Designing a small binder for a rhodanese

The target is a rhodanese from Bacteriovoracales: MHKVSSKEIAKDLAQGKIILIDVREKDEIQAGMIKDAHWFALSKFKANPSWKEEFKKLTKGKEILLYCRSGARSGRVKEILEKEGISAKNIGGYMHLKDQLPTTK

The starting design is a helical minibinder of 82 residues: SRERRERRRKRRARREFRRLIRESKRLLKRVKNPAAYKKHHRLYEDMRYNLKNAAAVDARQLEALVAGARQQVRDLRRAAAQ

Predicted structure:
């Protein structure tokens, strides 16, 4: 699990260097997400082969940081992306990150 | 030493995690509400993945995961008892 600083994330977001991806399901994001994160649920990776086109468009030119509830599902998404030649970092779970980063609901 | 203490903490945490996973598997069989089943099955799969990958986190992180799992099992007990 990749450890990150909240200062570094905020700087890299402002500079357009990174994209934060929340891979939780719809029922989980209703209580909040990390501010400026993009929702792309784990289930989208399984449901439709067109996920590659949508995901590549969303993430073009940016370092990909993944989070979920506890880090488990974002670890699984990282594995999926690596099989497709896409580099990404698992930064853990919303339950921890929400104490370090701004959130929105 | 700090390293010995770290290893002991992780061993205890893994033991508890395994117990919670076994209880979750058992309780899932009793959940009648389809939405509750789907939610708790997802959380159960998360626990299994996190235990499998426990070497990648330190003792504090693993203990935090176990604490979250305790709460998840409490919620699952309620869902199973409905």
């Amino acid at each position: 699990m990749h450890k990150v600083s909240s200062k570094e994330i905020a700087k890299d977001l402002a500079q357009g260097k990174i994209i934060l991806i929340d891979v939780r399901e719809k029922d989980e994001i209703q209580a909040g997400m990390i501010k400026d994160a993009h929702w792309f649920a784990l289930s989208k990776f399984k449901a439709n082969p067109s996920w590659k086109e949508e995901f590549k468009k969303l993430t073009k030119g940016k370092e990909i940081l993944l989070y979920c509830r506890s880090g488990a599902r974002s670890g699984r998404v990282k594995e999926i992306l690596e099989k497709e030649g896409i580099s990404a970092k698992n930064i853990g779970g919303y339950m921890h990150l929400k104490d370090q980063l701004p959130t929105t609901k | 030493s700090r390293e010995r203490r770290e290893r002991r903490r992780k061993r205890r945490a893994r033991r508890e995690f395994r117990r919670l996973i076994r209880e979750s598997k058992r309780l899932l069989k009793r959940v009648k509400n389809p939405a509750a089943y789907k939610k708790h099955h997802r959380l159960y799969e998360d626990m299994r993945y996190n235990l499998k990958n426990a070497a990648a986190v330190d003792a504090r992180q693993l203990e935090a995961l176990v604490a979250g799992a305790r709460q998840q099992v409490r919620d699952l007990r309620r869902a199973a008892a409905q």

The site combines the target's basic Arg69, Arg73 and Arg76, its acidic Glu25, Asp27 and Glu28, the small Ser70 and Ala72, and the N-terminal Met1 and Lys3. The binder meets it mainly with helix 2, helped by helix 3 and the loop between them. All structures and binding outcomes here are computational predictions, not measurements. Each mutant is made from the best design so far and compared with it, and every swap is in the binder.

Does V57K improve complementarity with the target?

Result: No, predicted binding worsens. The binder's loop residue Val57 grazes the target's Met1, whereas lysine finds no lasting partner. So small a contact hardly explains the drop. Val57 stays.

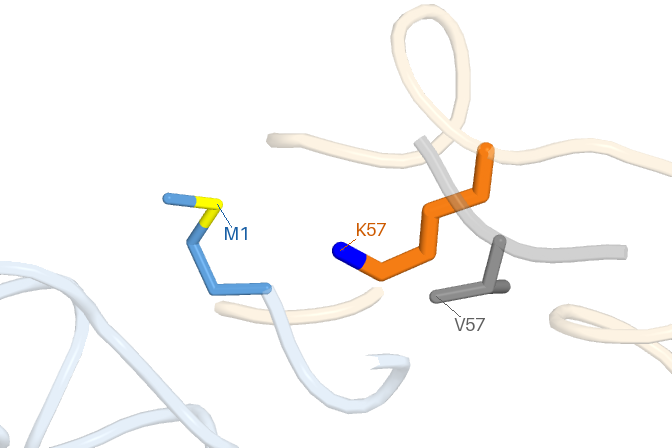
V57K beside the target's Met1, with the old side chain gray, the new one orange and target residues blue. Only one of the repeated predictions is pictured each time, with dashes for its possible hydrogen bonds; the text goes by what most predictions agree on, which may be fewer bonds.

Does Q72D affect how the binder binds?

Result: It seems to: predicted binding improves. On helix 3, Gln72 hydrogen-bonds to the target's Arg69, and aspartate turns that link into a salt bridge. Adding charge attraction probably accounts for the gain. The swap is kept.

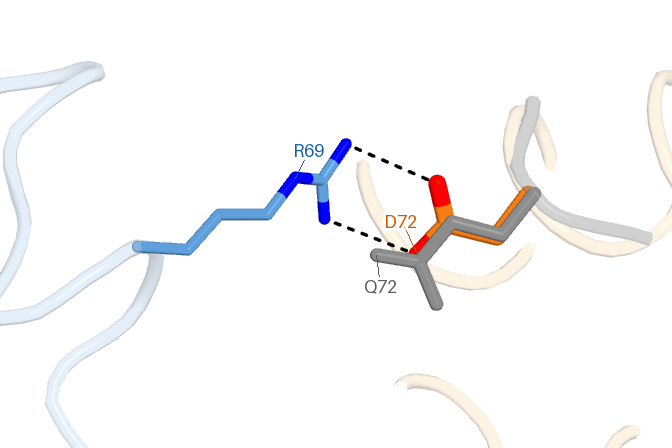
Q72D with the target's Arg69.

Is the mutant with K39R, N50H, A56G and D72L better, worse or the same?

Result: Far worse, with no reliable binding arrangement predicted. Before the swaps, the binder's Asn50 hydrogen-bonds to the target's Ser70, and Asp72 pairs with Arg69, which leucine cannot do. Lys39 and Ala56 touch little or nothing, though glycine can loosen a helix. No one swap can be blamed, and all are dropped.

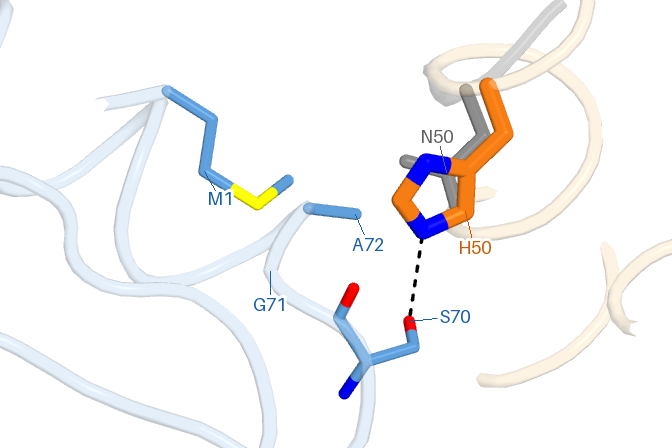
N50H with the target's Met1, Ser70, Gly71 and Ala72.

Do R42K, D46Y, Y49Q and N50M leave binding better or worse?

Result: Much worse; the model cannot place the binder with confidence. These swaps rewrite the contact face of helix 2, where Arg42 pairs with the target's Asp27 and Glu28, Asp46 with Arg73 and Arg76, Tyr49 hydrogen-bonds to Glu79, and Asn50 to Ser70. Disturbing so many polar links at once is the likely cause. None is kept.

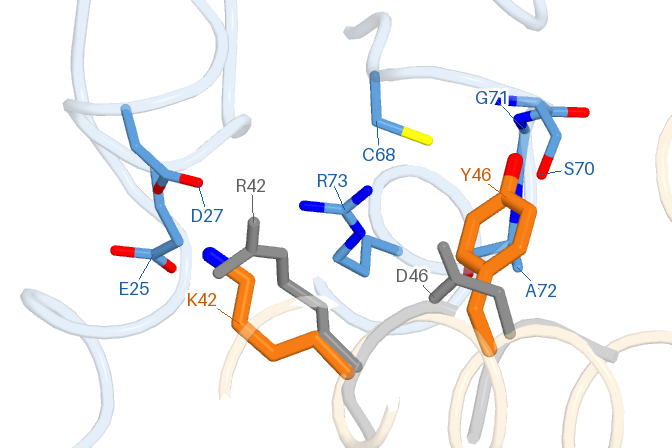
D46Y and R42K laid onto the earlier pose, with target residues including Asp27, Ala72 and Arg73.

L43N, G68Y and D72S: good idea or bad idea for binding?

Result: Bad idea; predicted binding drops sharply. The binder's new Tyr68 reaches the target's Met95, but Asn43 only brushes Arg69, where leucine rested against it, and Ser72 offers that arginine a hydrogen bond in place of a salt bridge. A looser hold on Arg69 may outweigh the new contact. The mutant is set aside.

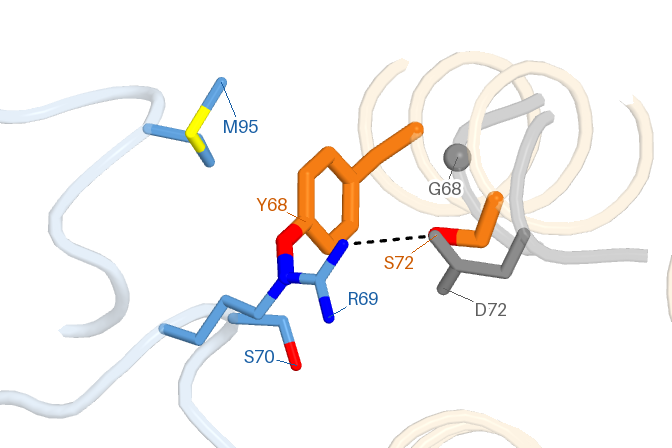
G68Y and D72S with the target's Arg69, Ser70 and Met95.

Does binding survive M47D, A64E and G68T intact?

Result: Yes, and it is predicted to improve. The binder's Met47 has no steady partner, but Asp47 forms a salt bridge with the target's Arg69, and neighbouring Asp46 now does too. On helix 3, Thr68 grazes the same arginine, while Glu64 makes no lasting contact. The acidic cluster is a plausible explanation, though no swap is tested alone. All three carry forward.

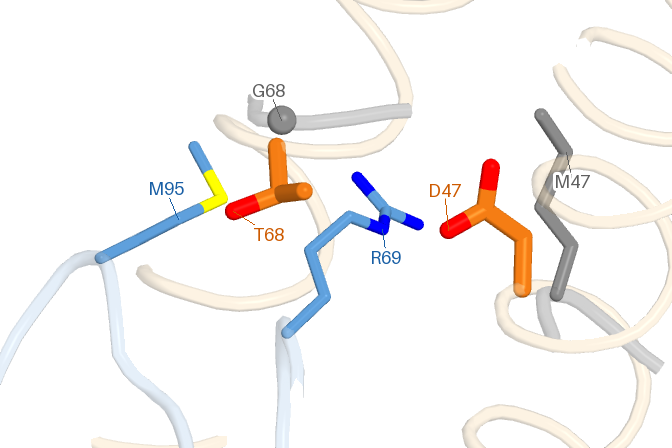
M47D and G68T with the target's Arg69 and Met95.

Do D46V, A56V, L65I and T68A improve the fit to the target?

Result: No, predicted binding is far worse, and no dependable complex emerges. Valine cannot replace the salt bridges from the binder's Asp46 to the target's Arg69, Arg73 and Arg76. The other three positions make only glancing contacts, so Asp46 is the main suspect. The swaps are discarded.

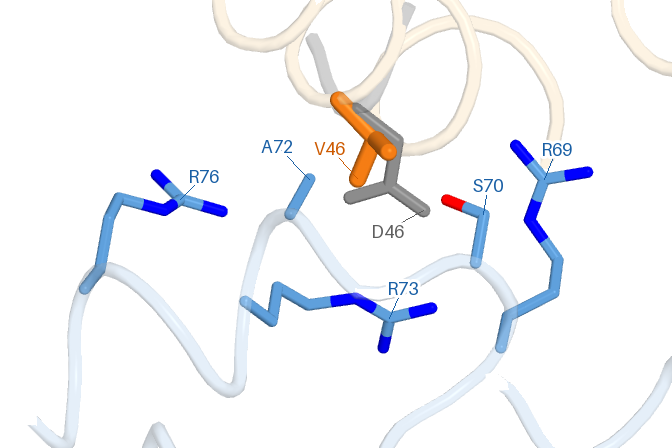
D46V laid onto the earlier pose, with the target's Arg69, Ser70, Ala72, Arg73 and Arg76.

Do L43H and R60E make a difference to binding?

Result: They seem to: predicted binding improves. The binder's His43 still lies against the target's Arg69 and adds a hydrogen bond involving the backbone. Glu60 just reaches the target's Lys3, where Arg60 had no steady contact. The extra bond or the more suitable charge could be responsible. Both swaps stay.

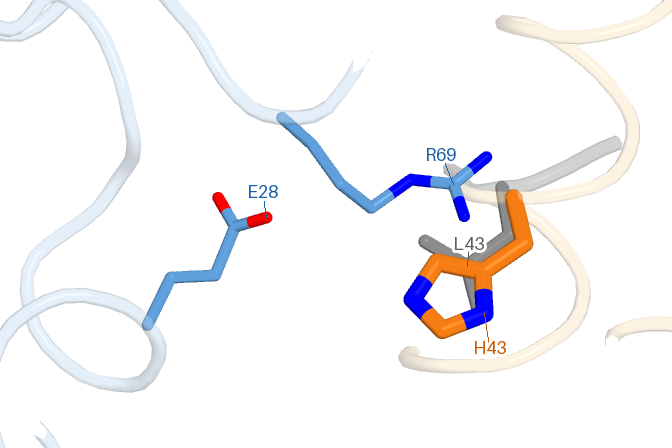
L43H with the target's Glu28 and Arg69.

With N50Q, Q61R and L65K, is binding better, worse or the same?

Result: Far worse, by prediction. The binder's Gln50 and Lys65 both hydrogen-bond to the backbone of the target's Ser70, but Arg61 loses glutamine's contacts with Met1 and Lys3. The hydrogen bond from His43 and the salt bridges from Asp46 and Asp47 to the target's Arg69 also vanish. Added positive charge may suit this basic surface poorly. Nothing is retained.

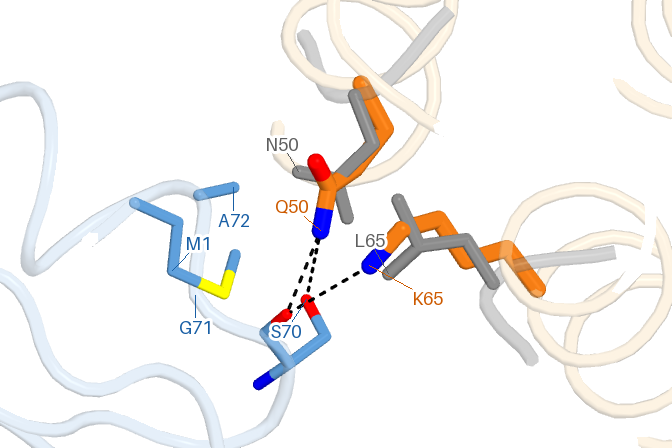
N50Q and L65K with the target's Met1, Ser70, Gly71 and Ala72.

Do R42V, H43A and Y49M leave the binder better or worse off?

Result: Worse, in the model. Val42 cannot form arginine's salt bridges with the target's Asp27 and Glu28. Ala43 keeps the backbone hydrogen bond to Arg69 but no longer lies against it, and Met49 touches Ala72 without tyrosine's contacts with Arg76 and Glu79. A new salt bridge from the binder's Glu60 to Lys3 apparently cannot compensate. The mutant is dropped.

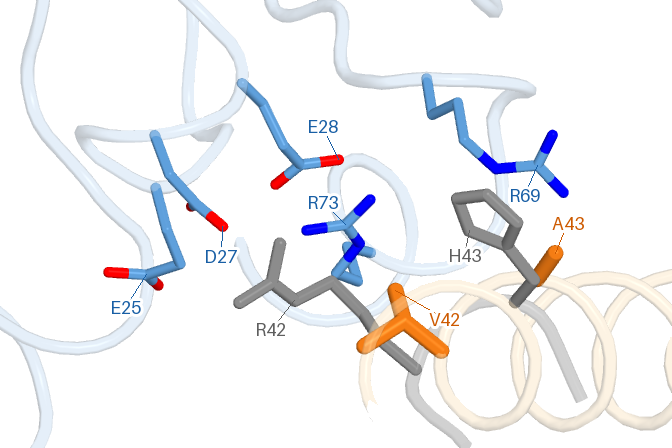
R42V and H43A with the target's Glu25, Asp27, Glu28, Arg69 and Arg73.

Are H40F and H43L a good idea or a bad one?

Result: A bad one; predicted affinity falls. Binder position 40 has no steady target contact either way. Leu43 rests on the target's Arg69 without the backbone hydrogen bond, although Asp46 regains a salt bridge with Arg76. This supports a role for histidine at 43 without isolating it. Both histidines stay.

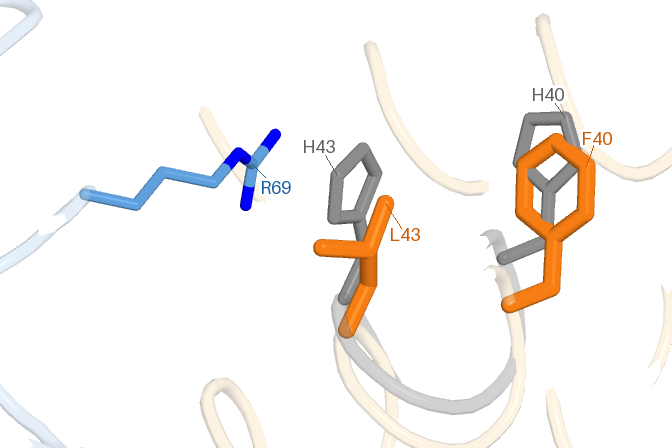
H43L and H40F with the target's Arg69.

Does binding come through Q61K and E64I intact?

Result: No, it is predicted to weaken. The binder's Lys61 touches the target's Met1 but loses glutamine's hydrogen bond to that backbone and its contact with Lys3. Ile64 gives up the contact Glu64 now makes with His96. The bond from His43 to Arg69 and the contact of Val57 with Met1 also go. Like-charge repulsion near Lys3 may contribute. Neither swap is kept.

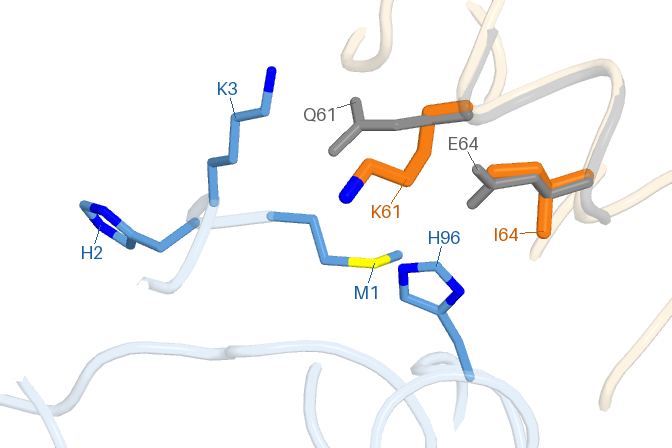
Q61K and E64I with the target's Met1, His2, Lys3 and His96.

Do R42L, N50T, A56M and Q61N improve complementarity?

Result: No, predicted binding is much worse, and the binder's placement becomes uncertain. Leu42 cannot pair with the target's Asp27 and Glu28. The shorter reach of Thr50 and Asn61 may cost the hydrogen bonds to Ser70 and Met1, while Met56 adds bulk where alanine grazed Met1. Any of these could matter, and all are rejected.

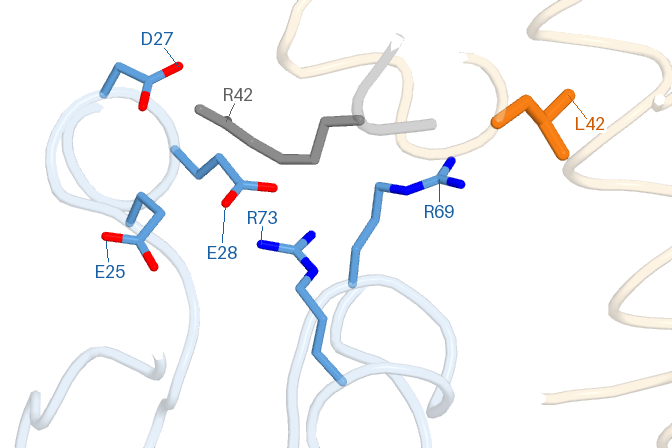
R42L laid onto the earlier pose, with the target's Glu25, Asp27, Glu28, Arg69 and Arg73.

Do E3A, V57K, L65Q and D72S affect binding?

Result: They appear to: predicted binding improves. The binder's Gln65 hydrogen-bonds to the backbone of the target's Ser70, where leucine merely rested on that residue, and also touches Met1. Lys57 keeps valine's contact with Met1, Ser72 trades the Arg69 salt bridge for a hydrogen bond, and binder position 3 stays off the interface. Elsewhere, His43 gains a hydrogen bond to the target's Glu28 and Lys39 meets Asp27, while Tyr49 loses its bond to Glu79.

V57K and D72S both appeared in weaker mutants, so context may matter; Asp46 and Asp47 now supply charge to Arg69. Gln65 is a plausible but unproven source of the gain. All four swaps carry forward.

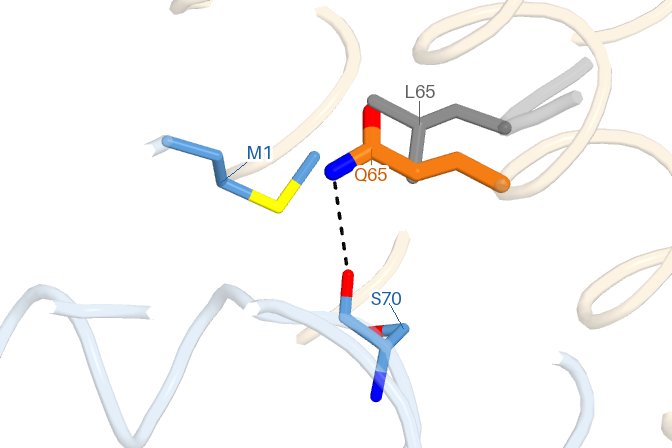
L65Q with the target's Met1 and Ser70.

Is the A67E mutant better, worse or the same?

Result: About the same, as predicted. On helix 3, glutamate lies against the target's Met95, which alanine only skims, but it gains no charged partner. The extra contact seems to add little, and Ala67 stays.

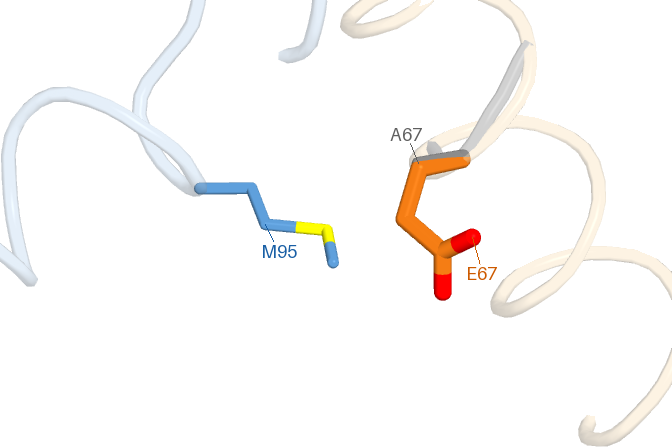
A67E with the target's Met95.

Does D46F leave binding better or worse?

Result: Far worse, in the prediction. The binder's Asp46 forms salt bridges with the target's Arg69 and Arg73. With phenylalanine there, the binder docks differently, and the ring lies against the target's Val4, Ile9, Ile91 and Leu97. This lone swap suggests that the acid helps fix the binder's position. Asp46 stays.

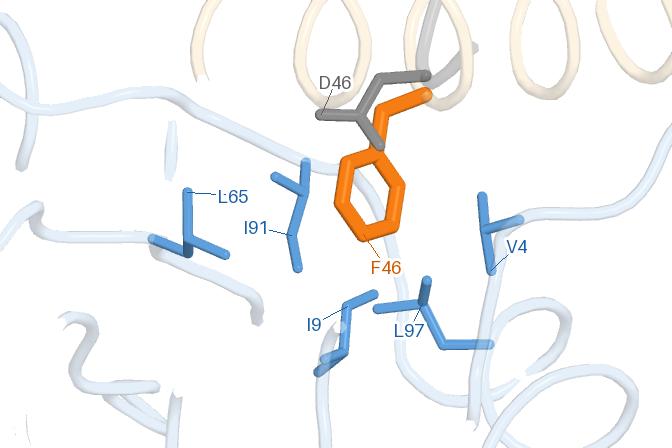
D46F with the old binder laid onto the new pose, beside the target's Val4, Ile9, Leu65, Ile91 and Leu97.

K39H and R42M: good or bad for binding?

Result: Bad; predicted binding falls steeply, with no trustworthy arrangement. The binder's Lys39 touches the target's Asp27, and Arg42 pairs with Asp27 and Glu28. Removing both positive charges probably leaves this acidic patch unmatched, even though it ends the like-charge encounter between Arg42 and the target's Arg73. The swaps are dropped.

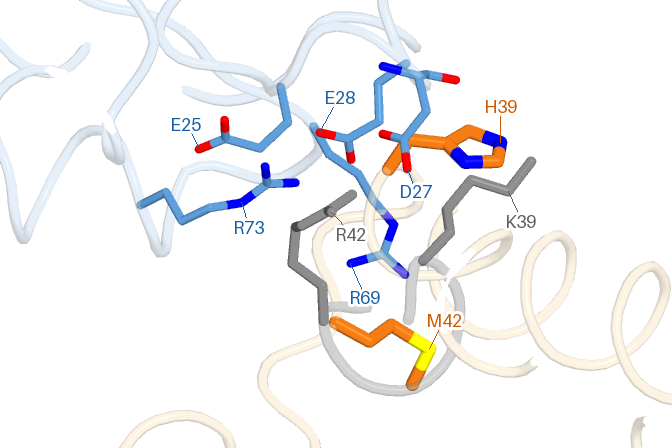
R42M and K39H laid onto the earlier pose, with the target's Glu25, Asp27, Glu28, Arg69 and Arg73.

Does binding survive H43Y, D46E, E60D and Q61D intact?

Result: No, predicted binding weakens. The binder's Tyr43 keeps the hydrogen bond to the target's Glu28 but loses the backbone bond to Arg69. Glu46 keeps both salt bridges and reaches Ser70, Asp60 still grazes Lys3, and Asp61 adds a salt bridge with it. However, the contacts of Lys39 with Asp27, Arg42 with Arg73 and Tyr49 with Arg76 disappear. Bulkier side chains may shift helix 2, but the contacts do not settle the cause. The mutant is set aside.

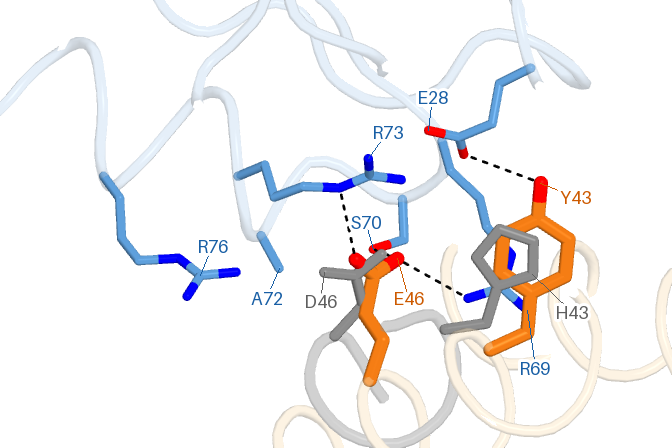
D46E and H43Y with the target's Glu28, Arg69, Ser70, Ala72, Arg73 and Arg76.

The best design overall is the mutant that added E3A, V57K, L65Q and D72S, and it also carries L43H, M47D, R60E, A64E and G68T. It has a confidently modelled interface and is predicted to bind far better than the start.

Its sequence is: SRARRERRRKRRARREFRRLIRESKRLLKRVKNPAAYKKHHRHYEDDRYNLKNAAAKDAEQLEEQVATARQSVRDLRRAAAQ

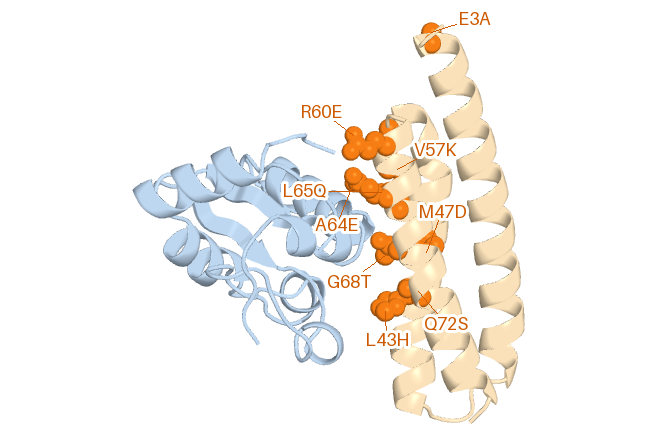
The final complex, with the target pale blue, the binder pale orange and side chains that differ from the start as orange spheres.

The predictions favor matched charges along the binder's helix 2: Arg42 facing the target's Asp27 and Glu28, Asp46 facing Arg69 and Arg73, and Asp47 facing Arg69. They favor histidine at 43 to link Glu28 and Arg69, tyrosine at 49 against Ala72 and Arg76, and asparagine at 50 for Ser70. On helix 3, the preferred design uses glutamines at 61 and 65 to hydrogen-bond to the target's backbone, Glu64 for His96, and a small polar residue at 72 for Arg69, while the loop's Asp58 pairs with Lys3.

The predictions argue against hydrophobic residues at binder positions 42 and 46 and positive charge at 61. Apart from D46F, these warnings rest on combined swaps, so they are best read as tendencies.